Fitting an antibody to a Bradyrhizobium histidine kinase

A phenylalanine on a beta strand, with two more nearby, marks this site on a histidine kinase from Bradyrhizobium. The binder is an antibody Fv, a pair of heavy and light variable domains. Nothing here was measured: every structure and every change in binding is a model's prediction.

The target, possibly a single domain of the kinase: MNINPASRIIAELRPKYEIKIDLDERCFLFPAGKSVSQLLLLSDGHTILIDAVYPFNQARTPPRLAALDLDDAREFGRRLVEAVHTARTQLVGTNGIRISINVIANGYHLQFGDMNAATELFLGTGCIWRVCQGLLRIVDLIAPIESN

The starting antibody: VH: EVQLQESGPSLVKPSQTLSLTCSVTGDSESSGVMSWIRKFPGNKLEYMGYILDDRDIFYHPSLKSRISITRDTSKNQHYLQLSSVTTEDTATYYCANFLRDYWGEGTLVTVSA VL: DIVLTQSPATLSVTPGDSVSLSCRASQSIGNPVHWYQQKSHESPRLLIKYASRSVSGIPSRFSGSGSGTDFTLSINSVETEDFGMYFCQQNSVNPITFGGGTKLEIK

The predicted pose of the binder on its target:
Amino acid sequence: MNINPASRIIAELRPKYEIKIDLDERCFLFPAGKSVSQLLLLSDGHTILIDAVYPFNQARTPPRLAALDLDDAREFGRRLVEAVHTARTQLVGTNGIRISINVIANGYHLQFGDMNAATELFLGTGCIWRVCQGLLRIVDLIAPIESN
Amino acid sequence: EVQLQESGPSLVKPSQTLSLTCSVTGDSESSGVMSWIRKFPGNKLEYMGYILDDRDIFYHPSLKSRISITRDTSKNQHYLQLSSVTTEDTATYYCANFLRDYWGEGTLVTVSA
Amino acid sequence: DIVLTQSPATLSVTPGDSVSLSCRASQSIGNPVHWYQQKSHESPRLLIKYASRSVSGIPSRFSGSGSGTDFTLSINSVETEDFGMYFCQQNSVNPITFGGGTKLEIK
């Protein structure tokens, strides 16, 4: 029995922060090609978990996409902006590649984990901005920029 | 594991409409996104188009006047229609997932008088 | 349309040789270039994605490099099962296009 990513988060972290990112554009997890309704960002202040949420009562639990420290999460948000502005692939990770953000025709293809991980997410152009906003919000909740 | 299988007639006469079905089985219950690709005699591959959902469909510009890609999510099937075929449409036709990580077995369609 | 030019068209080698297959784009396209193998009577199999990234289940003797306009698939120590067609494919600009292929055959 696969453990629900949200249940694992609750059991492993005591989350202090939660951001729900509604994905009402064309966003899909691969290889199954299954639509994703939300990304769930959960954090205890040190680790940020990124979980997918399928629409409605699905038979399968989606995998956890990433578990990032604050530096990698900040870099992820920064690299998403760069991917949009430059239209070039971006790589995230202080200790190896945690996330690749690939710019392709029609949108963005994200790969999570190392090169052998099977988890991939396609984000339509509108969805990527929602993900950027969610990441920036949770990072700011955890570590607000001082001297505003 | 997701499996893709093309089906349809192997022989079509010129000027008729070629119609193919891609059946999706395995882990995908609501049918993902799909690409259609064909391989001509002589090993030339042509990307024909894709469907993400009913509102987001791409057709190769050279085929746009003749091609239709649709789906029925309740049956986990995708459909390709190519109208007004000529002998130049003779090819092996494949469906593949949107990212082309994996492909169906392919089905040879011959257009001949 | 982006034209991908593969060379050589045919490459004859002995098992154990190491080879490089070229794919050149008609304009700069970054790294969404993928490599496929197709053997007779089989469907294409993805070998390398995004120019240089490995694919699960593909032998490590396959590797890729390049960006922009020039891309290379390398096969270190060709095995008898490697003979067949090799295609590059770009996904940077619609329409998605394939190269003309390189046939790898036994000498």

Numbering runs sequentially along each chain, without an antibody scheme. Antibody residues are marked heavy-chain or light-chain, and the rest belong to the target. Each variant is compared with the template, the best design so far.

Which way does heavy-chain E29D + L52M + light-chain R53Q move binding? Upward, in the prediction. In CDR-H1, heavy-chain Asp29 packs against Lys34, which glutamate only grazed, and forms a salt bridge with Arg60. Heavy-chain Met52 keeps leucine's contacts with Phe28 and Phe122, while light-chain Gln53 retains hydrogen bonds to Asn102 and Gln111 but loses Ser100. Better charge pairing may help, though the mutations cannot be separated. All three enter the template.

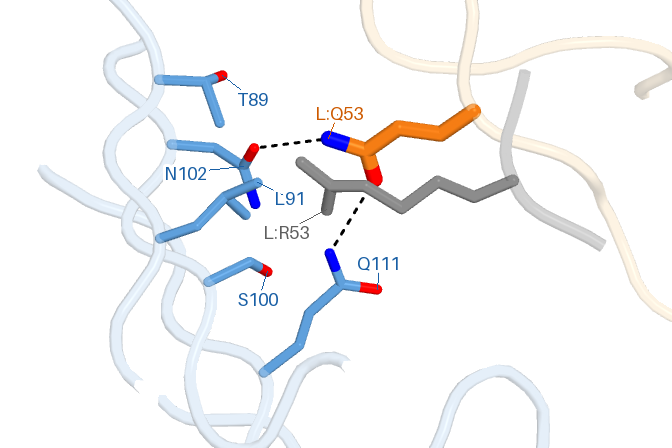
Light-chain R53Q, with the old side chain gray, the new one orange, and target residues including Ser100, Asn102 and Gln111 blue. Only one of the repeated predictions is pictured each time, with dashes for its possible hydrogen bonds; only those that persist from model to model count as bonds in the text.

Does light-chain G30R + P32F + S56M bind more tightly or more loosely? Far more loosely, the model predicts. In the template, light-chain Gly30 and Pro32 of CDR-L1 skim Arg88 and the Val103–Ile104 strand respectively, and light-chain Ser56 rests on Asn116. The variant cannot be placed reliably, so crowding by the larger side chains is only a guess.

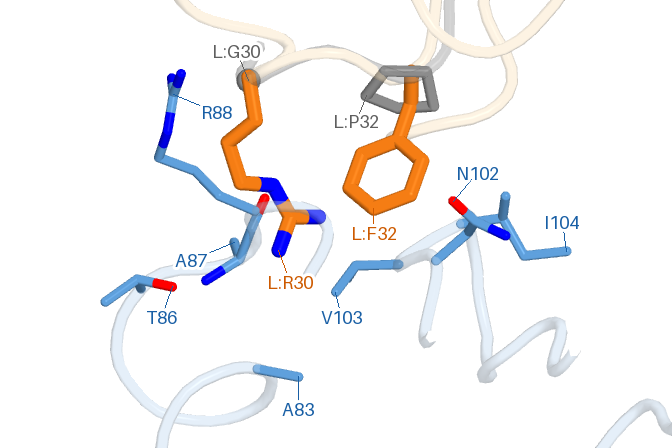
Light-chain P32F + G30R, overlaid on the template's pose near target Arg88, Val103 and Ile104.

Heavy-chain V33P: keep, cut or indifferent? Keep; predicted binding improves. Like valine, this CDR-H1 proline lies against Phe28, Phe30 and Gly33. Heavy-chain Tyr50 gains packing with Asn106 and heavy-chain Phe98 with Ile104, although heavy-chain Asp53 leaves Phe28. Proline may steady the loop while remaining a nonpolar partner for the rings. It joins the template.

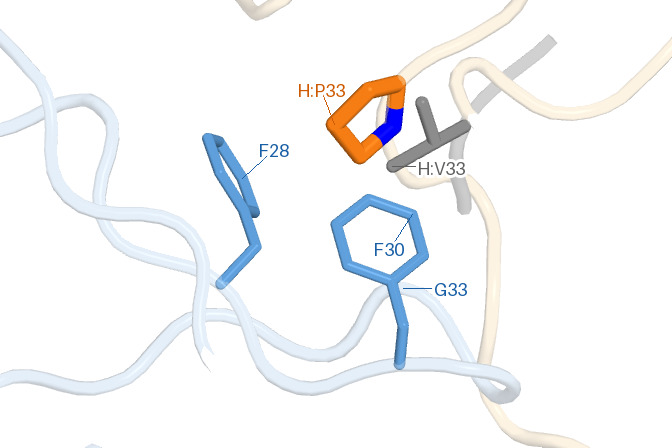
Heavy-chain V33P beside target Phe28, Phe30 and Gly33.

What does heavy-chain P33G + F98D + light-chain G30E do to affinity? It sharply lowers the predicted affinity. Heavy-chain Phe98, in CDR-H3, touched Phe30, Ile104, Asn106 and Phe122; aspartate holds none of them, and heavy-chain Gly33 only brushes Phe28. Light-chain Glu30 picks up Arg88 and the Thr89 backbone, apparently too little to repay the lost nonpolar packing.

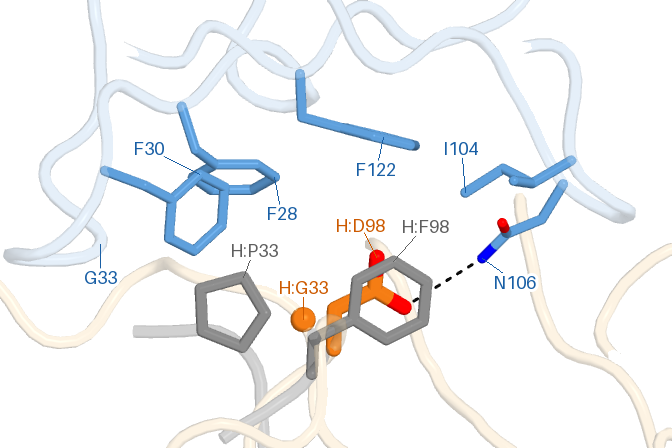
Heavy-chain F98D + P33G with target Phe28, Phe30, Ile104 and Phe122.

Is heavy-chain Y102F beneficial, detrimental or neutral? Neutral, as modelled. Either ring at this CDR-H3 position sits against Pro31, suggesting that the hydroxyl adds little. The template keeps tyrosine.

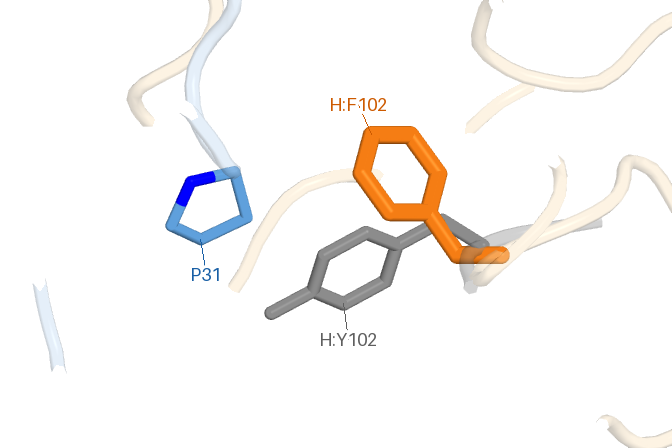
Heavy-chain Y102F next to target Pro31.

What happens with heavy-chain D29E + D53S + F98I + light-chain Y50H? Predicted binding gets much weaker. Heavy-chain Glu29 loses aspartate's salt bridge to Lys34, and heavy-chain Ile98 keeps only Phe30. In CDR-L2, light-chain His50 still hydrogen-bonds to His109 but no longer packs against it or Ile104. Heavy-chain Ser53 trades Arg26 for a hydrogen bond to Glu25, which seemingly cannot offset these losses.

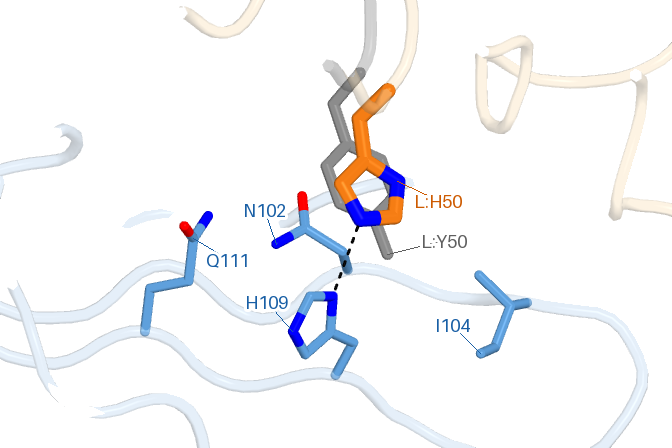
Light-chain Y50H among target Asn102, Ile104, His109 and Gln111.

In what direction, if any, does heavy-chain F98L + light-chain G30A + N91H move binding? Downward, by the model's estimate. In CDR-L3, light-chain His91 preserves asparagine's Ile104 packing and backbone bond to Ala105, and light-chain Ala30 hardly reaches the target. Heavy-chain Leu98 makes no lasting contact, the likeliest cause, even though its loop neighbours take up Phe30 and Phe122.

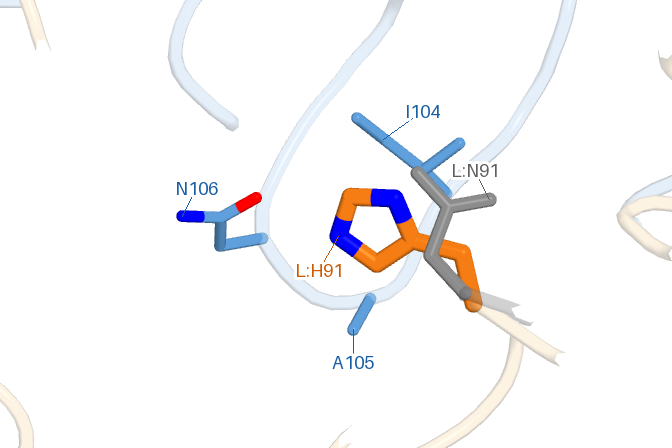
Light-chain N91H alongside target Ile104, Ala105 and Asn106.

Is heavy-chain F98Y + light-chain Y50L + N91R + S92G tighter or looser than the template? It is predicted to be far looser. Heavy-chain Tyr98 keeps Phe30 and Phe122 and hydrogen-bonds to Asn106, while light-chain Gly92 stays marginal, as serine was. But the other three substitutions each give up packing against Ile104, and light-chain Leu50 also loses His109. Uncovering that nonpolar isoleucine plausibly contributes.

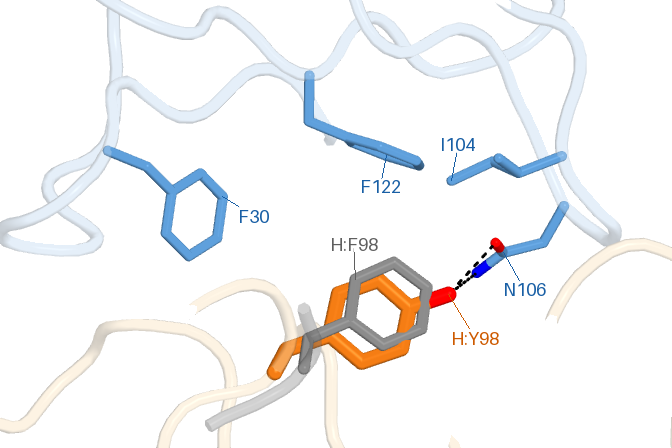
Heavy-chain F98Y with target Phe30, Ile104, Asn106 and Phe122.

What is the call on heavy-chain M34Y + D53T + light-chain S54L + V93K? Keep; computed binding improves. In CDR-H2, heavy-chain Thr53 rests on Glu25 where aspartate met Arg26, and the other three positions have little or no target contact. Elsewhere, heavy-chain Asp27 gains a salt bridge to Lys34, heavy-chain Gly32 a backbone bond to Gly33, and heavy-chain Val2 packing with Ala32, while a few other contacts lapse. CDR-H1 may be settling differently, but no single mutation can claim that. All four carry forward.

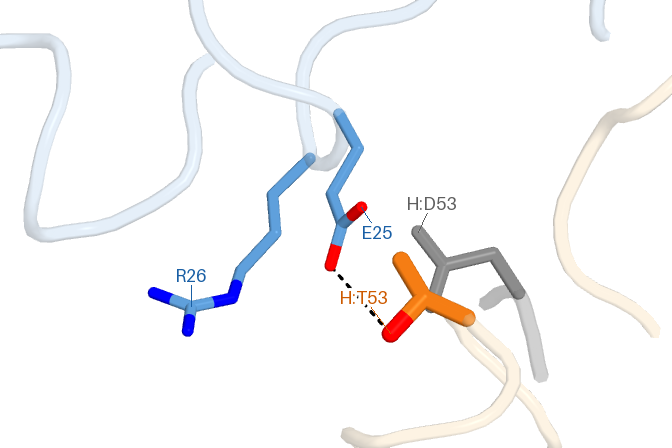
Heavy-chain D53T near target Glu25 and Arg26.

How does heavy-chain M52W affect affinity? It lowers it, according to the model. Methionine at this CDR-H2 position spans Arg26, Phe28 and Phe122. Tryptophan keeps only Phe122, and heavy-chain Phe98 comes off Phe30. A broad, rigid ring probably fits this space less well than a flexible chain.

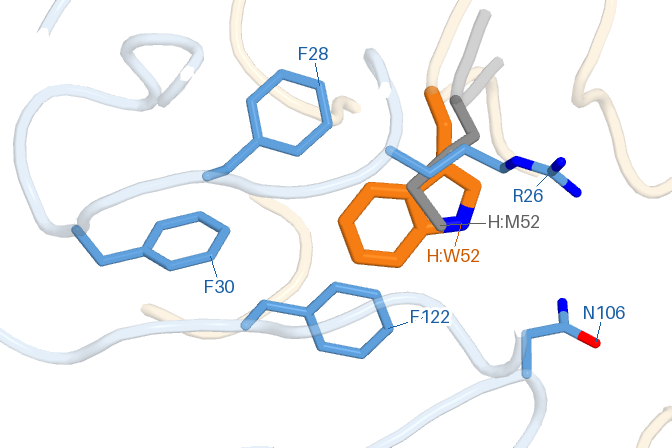
Heavy-chain M52W amid target Arg26, Phe28, Phe30 and Phe122.

Which label suits heavy-chain D54E + F98L + light-chain N31V: beneficial, detrimental or neutral? Detrimental, in the prediction. Heavy-chain Leu98 again lacks the ring's contacts, and light-chain Val31 cannot make asparagine's hydrogen bond to Thr89. Heavy-chain Glu54 brings a negative charge close to Glu25, where aspartate stayed clear. Any of these could contribute.

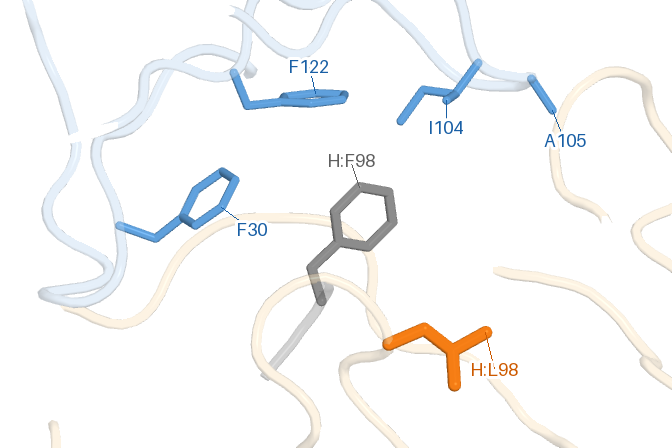
Heavy-chain F98L with target Phe30, Ile104, Ala105 and Phe122.

What if we go with heavy-chain S30I + M52K + D56L? Modelled binding weakens greatly. Heavy-chain Ile30 loses serine's hydrogen bond to the Ala32 backbone, and heavy-chain Lys52 retains only Phe28. Heavy-chain Leu56 touches Glu25 and Arg26 but forfeits the salt bridge to the latter. Removing an acid and adding a base near that arginine is probably a poor match.

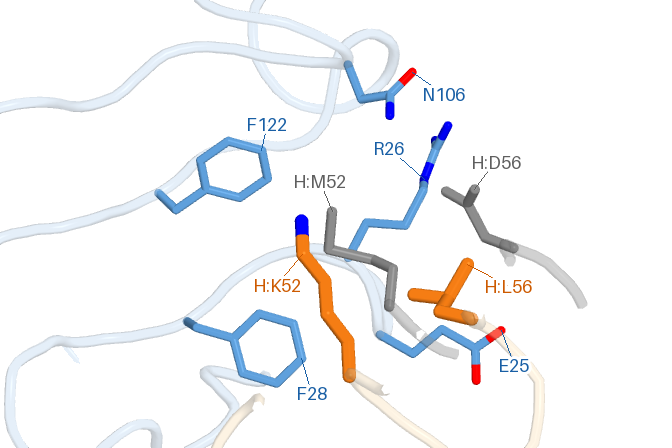
Heavy-chain M52K + D56L beside target Glu25, Arg26, Phe28 and Phe122.

Where does heavy-chain T53S move binding? Nowhere much; the prediction stays put. Serine keeps threonine's contact with Glu25 and adds a hydrogen bond, which may merely replace one with water. Threonine remains in the template.

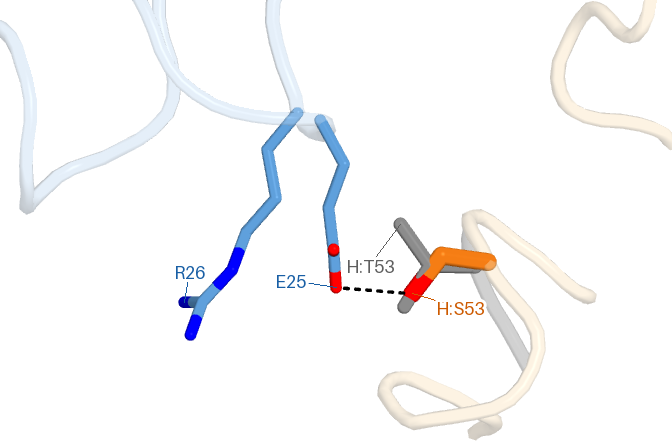
Heavy-chain T53S near target Glu25 and Arg26.

Does heavy-chain D27E + Y50A + M52E tighten or loosen the grip? It is expected to loosen it. Heavy-chain Glu27 drops the Lys34 salt bridge, and heavy-chain Ala50 loses tyrosine's packing and hydrogen bond with Asn106. Heavy-chain Glu52 pairs with Arg26 but abandons Phe28 and Phe122. The new salt bridge appears too small a return.

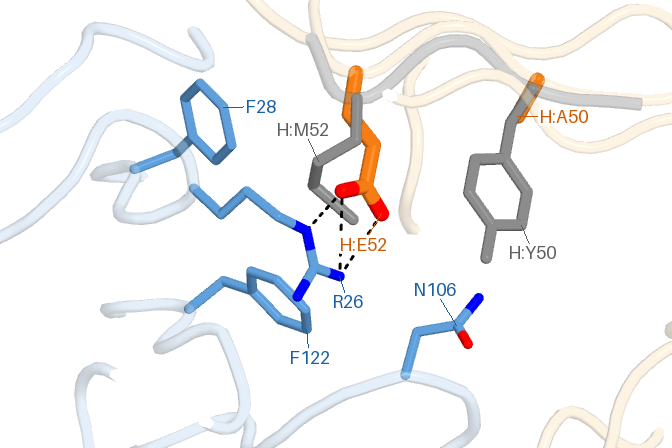
Heavy-chain M52E + Y50A with target Arg26, Phe28, Asn106 and Phe122.

Keep, cut or indifferent on heavy-chain D56P + N97L + light-chain Y50R + N91L? Cut; predicted binding is far worse. In order, the original residues supply the Arg26 salt bridge, a hydrogen bond to the Pro31 backbone, a ring against Asn102, Ile104 and His109, and contacts with Ile104 and Ala105. The model finds no dependable arrangement for the variant, so the cause is unresolved.

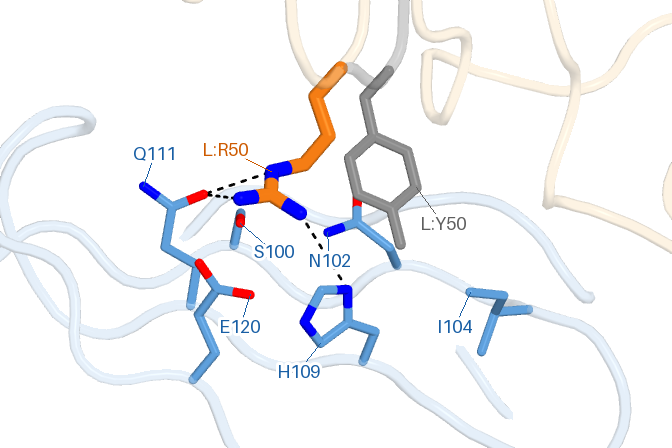
Light-chain Y50R among target Asn102, Ile104, His109 and Glu120.

What does heavy-chain L99A + light-chain Y50D + S92T do to affinity? Computed affinity falls steeply. In the template, heavy-chain Leu99 bridges Phe30 and His109, light-chain Tyr50 covers Ile104 and His109, and light-chain Ser92 bonds backbone to backbone with Ala105. The variant's placement is uncertain, but shrinking the first two would be expected to remove packing.

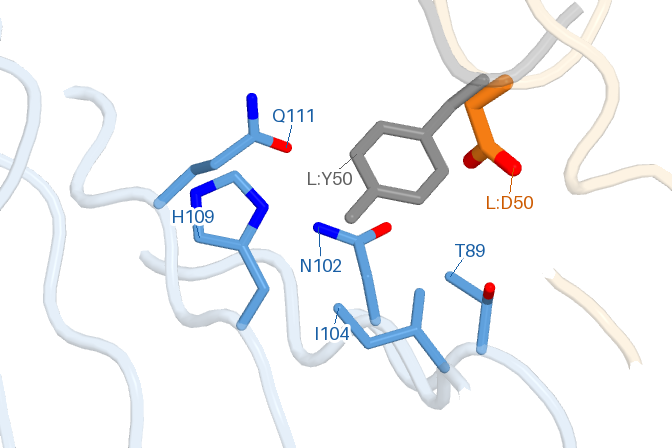
Light-chain Y50D, overlaid on the template's pose near target Asn102, Ile104 and His109.

Beneficial, detrimental or neutral: where does light-chain N94L fall? Neutral, the model says. Asparagine in this CDR-L3 position grazes Ala105 and Asn106, whereas leucine settles against Ala105, perhaps too small a contact to matter. The template is unchanged.

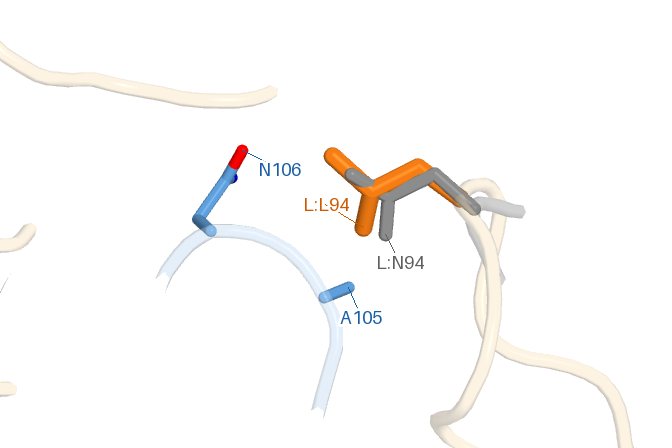
Light-chain N94L beside target Ala105 and Asn106.

The best design carries heavy-chain E29D + V33P + M34Y + L52M + D53T and light-chain R53Q + S54L + V93K. It is predicted to bind far better than the starting antibody, through a confidently modelled interface.

Its sequence: VH: EVQLQESGPSLVKPSQTLSLTCSVTGDSDSSGPYSWIRKFPGNKLEYMGYIMTDRDIFYHPSLKSRISITRDTSKNQHYLQLSSVTTEDTATYYCANFLRDYWGEGTLVTVSA VL: DIVLTQSPATLSVTPGDSVSLSCRASQSIGNPVHWYQQKSHESPRLLIKYASQLVSGIPSRFSGSGSGTDFTLSINSVETEDFGMYFCQQNSKNPITFGGGTKLEIK

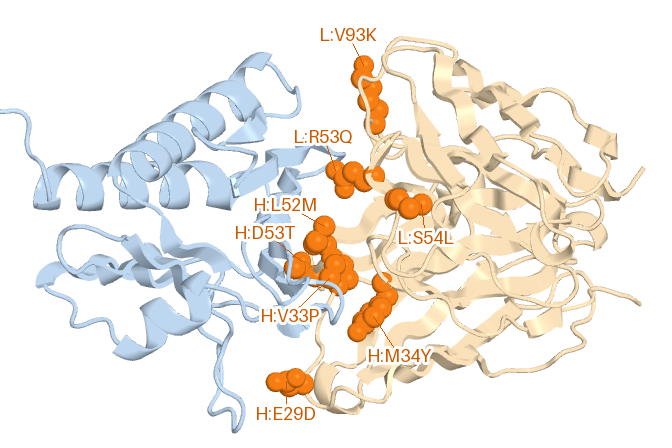
The final complex, with the target pale blue, the antibody pale orange and the changed side chains as orange spheres.

The predictions favor close nonpolar cover over Phe28, Phe30 and Phe122: proline at heavy-chain 33, a flexible methionine at heavy-chain 52, phenylalanine at heavy-chain 98 and leucine at heavy-chain 99. Light-chain Tyr50 extends that cover to Ile104 and His109. Every variant replacing it or heavy-chain Phe98 fares worse, though always alongside other mutations.

Around this core, they favor heavy-chain aspartates 27 and 29 facing Lys34 and heavy-chain Asp56 facing Arg26, with hydrogen bonds from heavy-chain Tyr50 to Asn106, light-chain Asn31 to Thr89 and the CDR-L3 backbone to Ala105. Heavy-chain Ser53, heavy-chain Phe102 and light-chain Leu94 are tolerated alternatives. The predictions argue against tryptophan, and probably charge, at heavy-chain 52, and against giving up core packing to gain a polar contact.